Student: The target is an HNH domain-containing protein from Bacillales: MRKNNQKYRESGGYRSWLNSNKDKIQKYHDAKLMHRTHNITDEEWKKCKEYFNNSCAYCGLHIDDHYRKIRGINKKIDLHKEHVDHSGANDITNCIPSCLNCNSQKWVFELEDWYNVSNENYTYERLNKIYKWLRKVSSC

The starting binder is a nanobody: QVQLVESGGGLVQPGRSLRLSCAASGYTSLLYPKAWYRQAPGKQRELVASIFYSGMTEYADSVKGRFTISRDNGKNTVYLQMNSLKPEDTAVYYCNVAADDYWGQGTQVTVSS

Co-folded model of the target and the binder:
Amino acid sequence: MRKNNQKYRESGGYRSWLNSNKDKIQKYHDAKLMHRTHNITDEEWKKCKEYFNNSCAYCGLHIDDHYRKIRGINKKIDLHKEHVDHSGANDITNCIPSCLNCNSQKWVFELEDWYNVSNENYTYERLNKIYKWLRKVSSC
Amino acid sequence: QVQLVESGGGLVQPGRSLRLSCAASGYTSLLYPKAWYRQAPGKQRELVASIFYSGMTEYADSVKGRFTISRDNGKNTVYLQMNSLKPEDTAVYYCNVAADDYWGQGTQVTVSS
Repeated sequence: MRKNNQKYRESGGYRSWLNSNKDKIQKYHDAKLMHRTHNITDEEWKKCKEYFNNSCAYCGLHIDDHYRKIRGINKKIDLHKEHVDHSGANDITNCIPSCLNCNSQKWVFELEDWYNVSNENYTYERLNKIYKWLRKVSSC
Repeated sequence: QVQLVESGGGLVQPGRSLRLSCAASGYTSLLYPKAWYRQAPGKQRELVASIFYSGMTEYADSVKGRFTISRDNGKNTVYLQMNSLKPEDTAVYYCNVAADDYWGQGTQVTVSS
């Protein structure tokens, strides 16, 4: 279980949501299998990260401060290739950089259901930058 | 191209109300959040209020309880109801649609005795 979602998942609302949203959960599992094979070139990924100042698009955490615990050791790792629409395209048109924590917190939620005024990292400017990027990469 | 036209500003006494309107045309994305910013002389443009497609809203602390953002999806128009106006609210008010860098000319609001 992802740590940042634990409080929500342990509430009665979480269990009711699971029962009412079995098709969304199946879509999550199907999309997760598809997402394991990203159709994003190294150059596209580099430009994506540069657009966001080599930082998490959601919280601003810079790649130089991004760690993952591997076998008990904190190791610096790349930002995650975040699919903004969980069920969407598997290429750069649906991709932003995300830290591990924000990627985990977003889970199966639609972007604006999760990334809104109730999210501690949310700002209108950050959301606007995400939309600007997605519009830029989708208008080829 | 996006065109944004703000209206409804004016000169009013403290404690009075104004209602601002912003009509967007040329590019119609009902799905993007919309916002009001303001810029006082010599200051940076600041976010005043925003509204998501879902209807969820956000307000700057200085305007909470006094200002209300709303929209009419059928007209692609966003509004700002400004009650209990203070001299500190004096600024040019601009609307914004997320994903766009277009700004209109704005509408002047002046709150003065």

What does the site look like?

Tutor: Every structure and binding outcome here is computed, not measured. Numbering runs sequentially along each chain, without an antibody scheme.

On the helical part of the site, target Tyr124 is surrounded by binder Ala35, Tyr37, Leu47, Ser50, Asn96 and Ala98, while target Tyr131 meets binder Tyr32, Pro33 and Ala99. In the binder's CDR3, Asp100 and Asp101 form salt bridges with target Arg135 and Lys132, respectively. CDR2 covers target Glu112 and the loop carrying Asn116, Val117 and Tyr122. Each design modifies the best so far, the incumbent.

Student: What happens with p.Tyr32Thr and p.Ala98Phe?

Tutor: Predicted affinity decreases sharply. In the incumbent, CDR1's Tyr32 rests on target Tyr131, and CDR3's Ala98 lies against target Tyr124, hydrogen-bonding to it through the backbone. Phenylalanine may crowd that spot, but the design has no reliable bound structure in which to check.

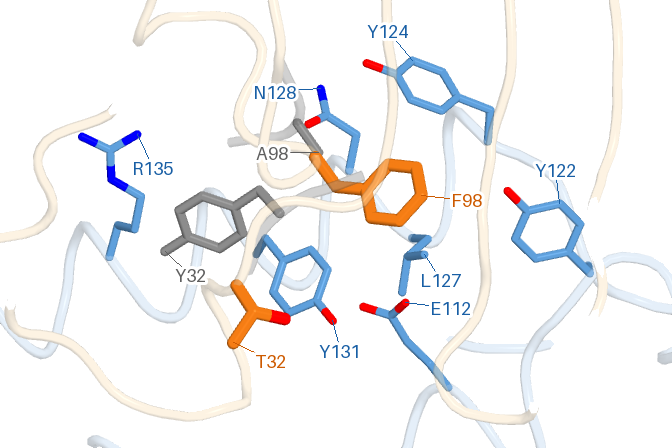
Binder p.Ala98Phe and p.Tyr32Thr with target Tyr124 and Tyr131, showing old side chains in gray, new ones in orange and target residues in blue. Each close-up shows one of several predicted models, with close polar atoms joined by dashes; the text follows the consensus of the predictions, so the two can differ.

Student: And p.Asn96Leu with p.Ala99Ser, both in CDR3?

Tutor: This is expected to be a much weaker binder. Leucine cannot make Asn96's hydrogen bond to target Tyr124, and serine adds polarity where Ala99 meets target Tyr131. With the new placement uncertain, neither is an established cause.

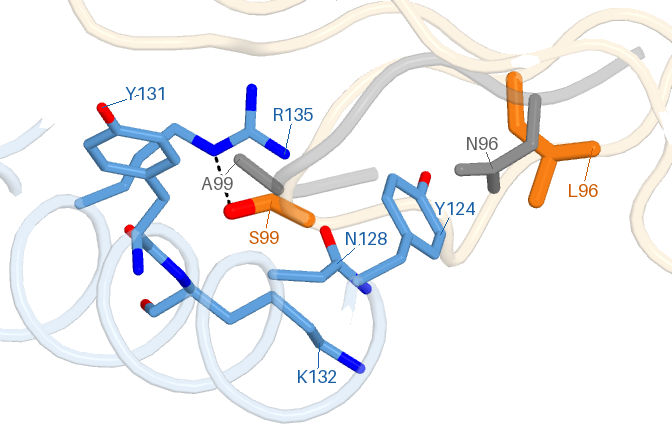
Binder p.Ala99Ser and p.Asn96Leu with target Tyr124, Asn128 and Tyr131.

Student: What about p.Tyr32Pro and p.Glu58Lys?

Tutor: They are predicted to weaken binding greatly. Proline removes the aromatic ring facing target Tyr131 and constrains CDR1, while lysine reverses a CDR2 charge beside target Val117. Either could matter; no dependable complex emerges.

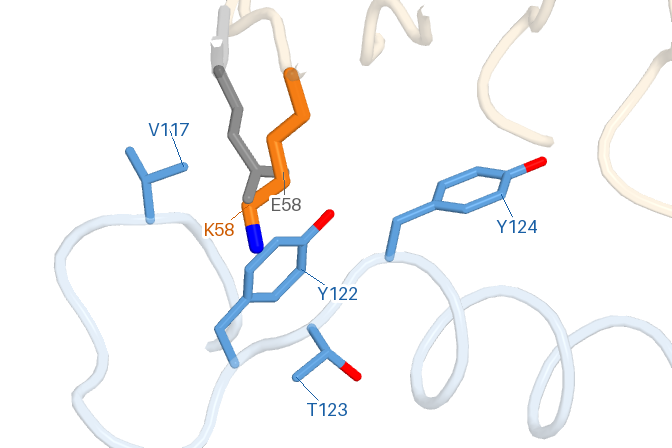
Binder p.Glu58Lys with target Val117 and Tyr122.

Student: How do p.Phe52Tyr and p.Asp100Ser fare?

Tutor: Predicted affinity is far lower. Binder Phe52 nestles among target Glu112, Asn116, Tyr122 and Leu127, where an extra hydroxyl may fit poorly. Serine also gives up the charge that pairs with target Arg135. The new contacts are unresolved.

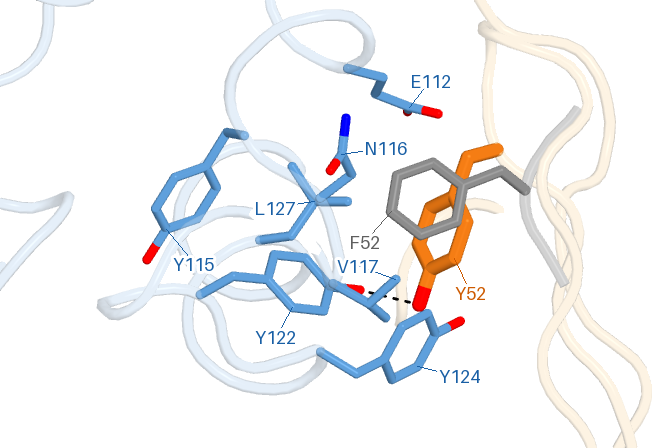
Binder p.Phe52Tyr with target Glu112, Asn116, Tyr122 and Leu127.

Student: And p.Tyr53Phe with p.Met56Arg, in CDR2?

Tutor: Predicted affinity decreases steeply. Binder Tyr53 has no lasting contact, whereas Met56 lies on target Asn116 and Val117. A charge might be unwelcome there, though the design cannot be positioned with confidence.

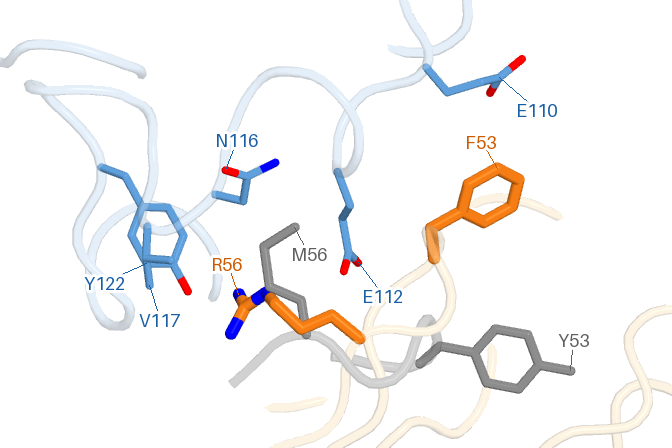
Binder p.Met56Arg and p.Tyr53Phe with target Glu112, Asn116 and Val117.

Student: What do p.Thr57Arg and p.Ala98Met do?

Tutor: They are predicted to weaken binding severely, leaving no trustworthy arrangement. CDR2's Thr57 only grazes target Val117, but binder Ala98 sits against target Tyr124. Both larger replacements at 98 accompany steep losses, suggesting limited room, although neither comes alone.

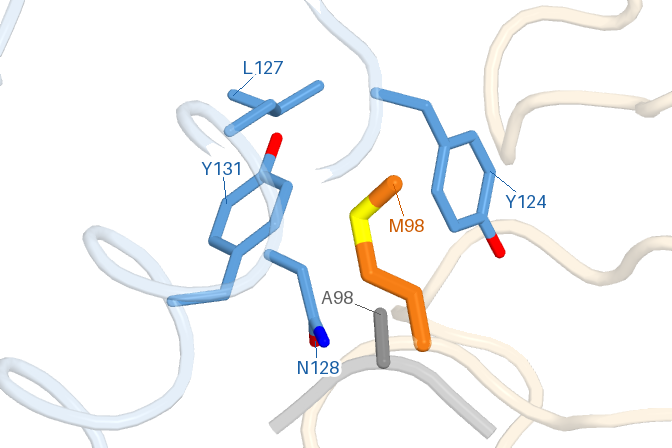
Binder p.Ala98Met with target Tyr124, Leu127 and Asn128.

Student: What about p.Phe52Leu and p.Met56Ile?

Tutor: Predicted affinity increases, and this design becomes the incumbent. Binder Leu52 keeps target Glu112 and Asn116 but leaves Tyr122 and Leu127; binder Ile56 keeps target Asn116 but leaves Val117. Meanwhile, binder Tyr53 and Ser54 gain backbone hydrogen bonds to target Glu112.

The more compact hydrophobic side chains may let CDR2 settle against that glutamate. This seems to outweigh losses at target Tyr124, where binder Asn96 stops packing and Ala98 loses its backbone hydrogen bond. The credit belongs to the pair.

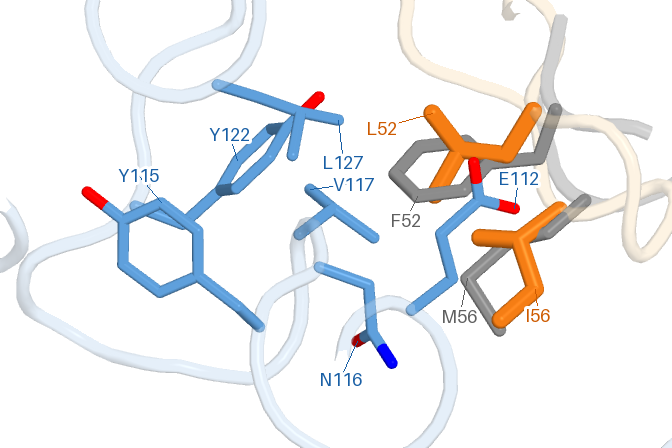
Binder p.Phe52Leu and p.Met56Ile, with the old binder laid onto the new pose, and target Glu112, Asn116 and Val117.

Student: From there, what about p.Leu52Tyr and p.Tyr53His?

Tutor: That design is expected to be a far weaker binder, with no clear bound orientation. Both original residues engage target Glu112, Leu52 by packing and Tyr53 through its backbone. Tyrosine at 52 again accompanies a large loss, so it may fit badly, but histidine could contribute.

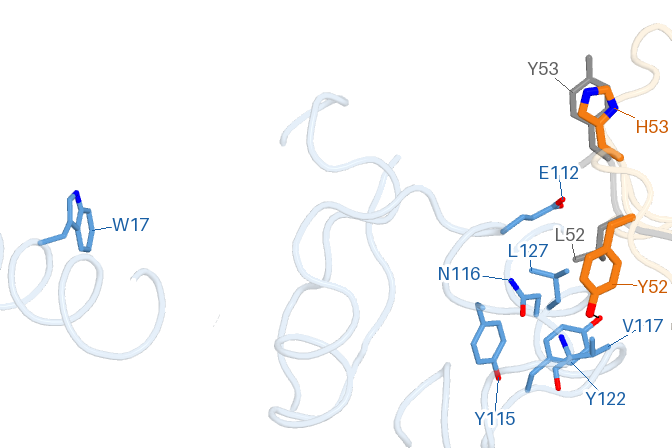
Binder p.Leu52Tyr and p.Tyr53His with target Glu112 and Asn116.

Student: And p.Tyr32Val with p.Tyr53Glu?

Tutor: Predicted affinity is essentially unchanged, so the incumbent stays. Binder Val32 still touches target Tyr131, and binder Glu53 retains the backbone hydrogen bond to target Glu112. Neither contact appears to need an aromatic ring.

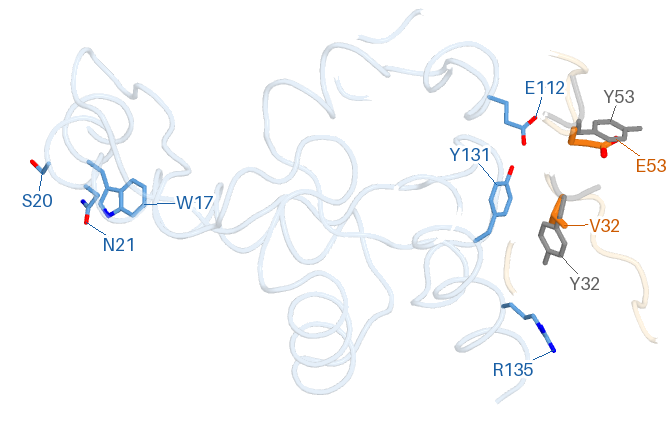
Binder p.Tyr53Glu and p.Tyr32Val with target Glu112 and Tyr131.

Student: How about p.Leu31Ile and p.Tyr32Ile, in CDR1?

Tutor: Predicted affinity is lower. Binder residue 31 has no consistent contact before or after, while Ile32 loses the packing against target Tyr131. Since valine keeps that contact and is also beta-branched, branching alone cannot explain it; the pair may shift the loop.

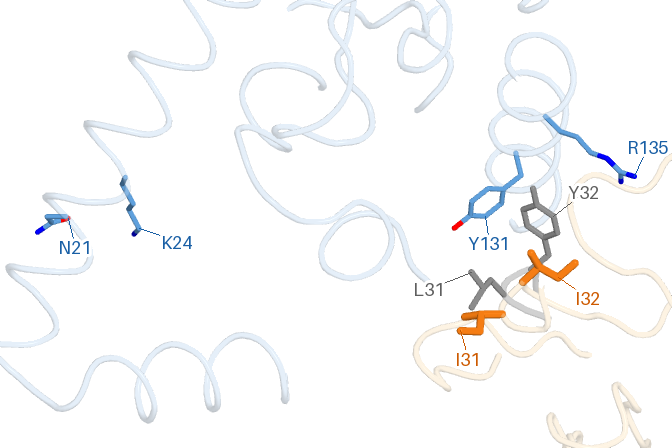
Binder p.Tyr32Ile and p.Leu31Ile with target Tyr131 and Arg135.

Student: What comes of p.Ser50Ile and p.Leu52Ile?

Tutor: They are predicted to weaken binding. In CDR2, Ile50 still meets target Tyr124, but Ile52 keeps only target Glu112. Target Tyr124 loses binder Tyr37's packing and Asn96's hydrogen bond, perhaps displaced by the added bulk. New contacts, including a hydrogen bond from binder Glu58 to target Tyr122, apparently do not compensate.

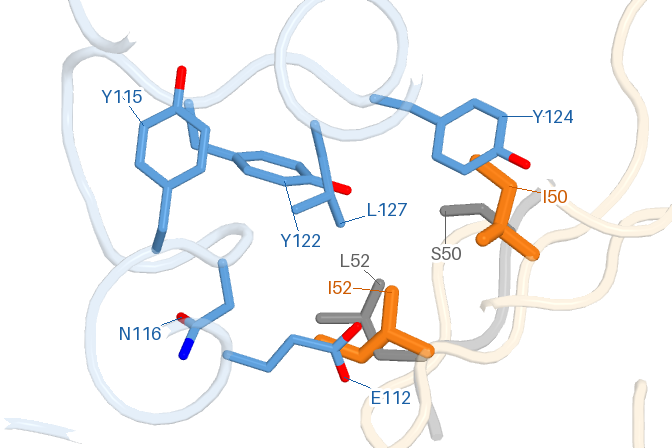
Binder p.Leu52Ile and p.Ser50Ile with target Glu112, Asn116 and Tyr124.

Student: And p.Ala35Tyr with p.Tyr53Asn?

Tutor: Predicted affinity decreases. Binder Asn53 preserves the backbone bond to target Glu112. CDR1's Tyr35 contacts target Tyr124 as alanine does, but binder Ser50's packing and Asn96's hydrogen bond there disappear. The large ring plausibly crowds its neighbours.

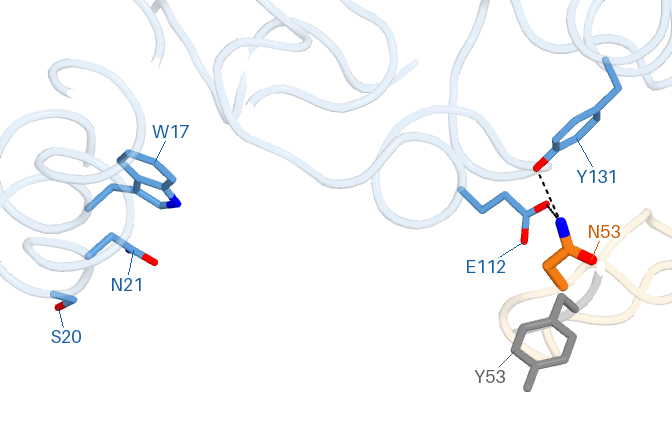
Binder p.Tyr53Asn with target Trp17 and Glu112.

Student: What happens with p.Leu31Pro and p.Leu52Trp?

Tutor: Predicted affinity is much lower. Binder Trp52 extends to target Tyr122 and Leu127, yet binder Ile56 loses target Asn116, and binder Asn96 loses its bond to target Tyr124. Tryptophan may prop the surfaces apart despite its wider reach. Binder Pro31, like leucine, makes no stable contact but could distort CDR1.

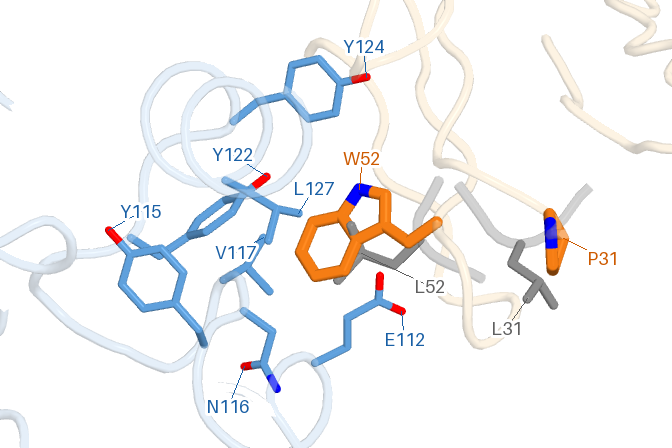
Binder p.Leu52Trp and p.Leu31Pro with target Asn116, Tyr122 and Leu127.

Student: And p.Tyr32Val with p.Ser54Arg?

Tutor: Predicted affinity is about the same, and the incumbent stays. Binder Val32 again touches target Tyr131. In CDR2, Arg54 keeps serine's backbone bond to target Glu112, packs against that residue and target Asp113, and adds a salt bridge to the latter. The extra contacts bring no evident gain, perhaps because ordering and desolvating arginine has a cost.

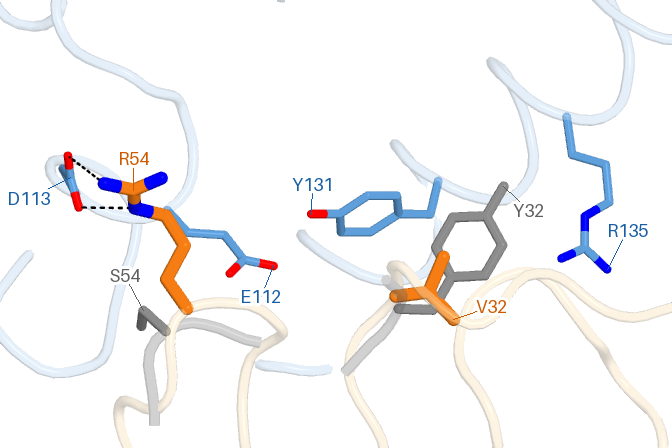
Binder p.Ser54Arg and p.Tyr32Val with target Glu112, Asp113 and Tyr131.

Student: What about p.Pro33Gln and p.Ile56Val?

Tutor: These are predicted to weaken binding greatly. Binder Gln33 reaches target Tyr124 as well as Tyr131, but binder Tyr32 loses its packing on the latter and Asn96 its hydrogen bond to the former. The shorter Val56 only brushes target Asn116 and Val117, and binder Leu52 also leaves that asparagine. Losing proline's rigidity and isoleucine's reach may loosen both CDR1 and CDR2.

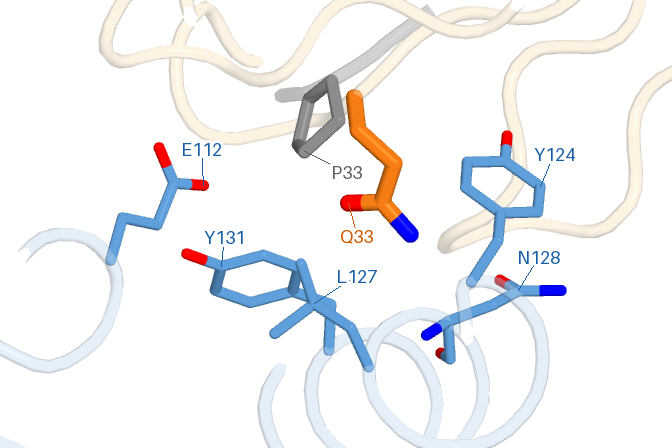
Binder p.Pro33Gln with target Tyr124 and Tyr131.

Student: How do p.Asn96Ser and p.Asp100Tyr fare?

Tutor: This design is expected to be a stronger binder and becomes the incumbent. Before the substitution, binder Asp100 merely skims target Asn128, its starting salt bridge gone. Tyr100 lies against target Arg135, and an aromatic ring suits arginine's flat, charged group. Binder Ala99 gains a backbone hydrogen bond to that arginine, and binder Pro33 gains packing on target Tyr124. Binder Ser96 hardly reaches that tyrosine, so Asn96's hydrogen bond seems dispensable here. Neither substitution can be credited alone.

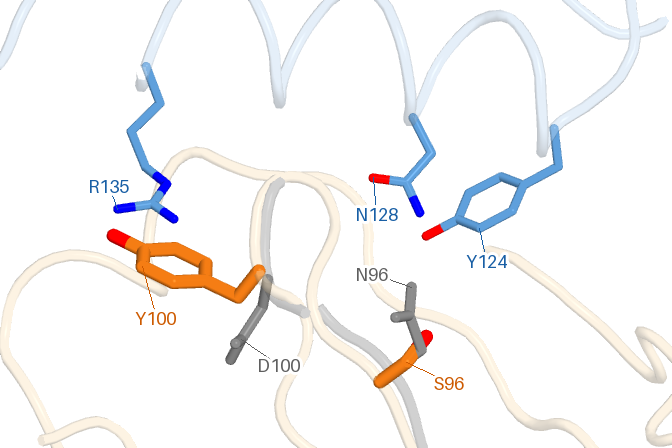
Binder p.Asp100Tyr and p.Asn96Ser with target Tyr124, Asn128 and Arg135.

Student: What do p.Tyr32Leu and p.Glu58Asp do?

Tutor: Predicted affinity holds roughly steady, so neither is kept. Binder Leu32 still meets target Tyr131, and the shorter Asp58 still reaches target Val117. Binder Tyr37 leaves target Tyr124 without an evident net cost.

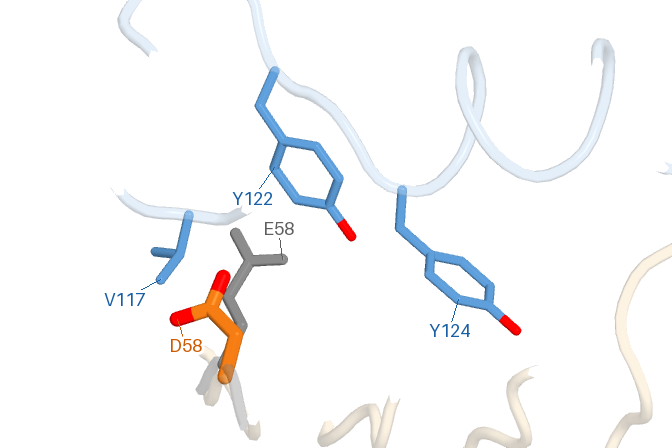
Binder p.Glu58Asp with target Val117, Tyr122 and Tyr124.

Student: Which design is best overall?

Tutor: The one carrying p.Phe52Leu, p.Met56Ile, p.Asn96Ser and p.Asp100Tyr. Its predicted affinity is higher than the starting design's, and its interface is confidently modelled. Its sequence is: QVQLVESGGGLVQPGRSLRLSCAASGYTSLLYPKAWYRQAPGKQRELVASILYSGITEYADSVKGRFTISRDNGKNTVYLQMNSLKPEDTAVYYCSVAAYDYWGQGTQVTVSS

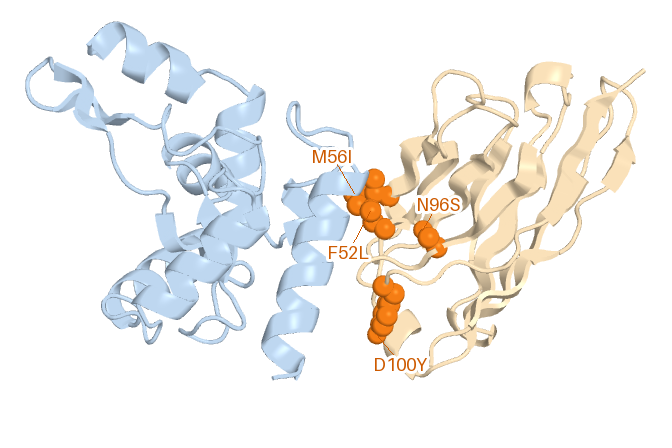
The whole final complex, with the target pale blue, the binder pale orange and side chains that differ from the start as orange spheres.

Student: So what does this target want from a binder?

Tutor: The predictions favor a snug seat for target Tyr124, built from binder Pro33, Ala35, Tyr37, Leu47 and Ser50. In CDR2, they favor the medium-sized hydrophobic pair Leu52 and Ile56 against target Asn116, with binder 53 and 54 offering backbone hydrogen bonds to target Glu112. In CDR3, they favor Tyr100 against target Arg135, introduced together with Ser96, while Ala99's backbone bonds to target Asn128 and Arg135, and binder Asp101 pairs with target Lys132. Binder position 32 can cover target Tyr131 with tyrosine, valine or leucine.

They disfavor designs with added bulk at binder 35, 50 or 98, tyrosine or tryptophan at 52, arginine or valine at 56, or glutamine replacing Pro33. Because every substitution comes with a partner, these preferences remain inferences.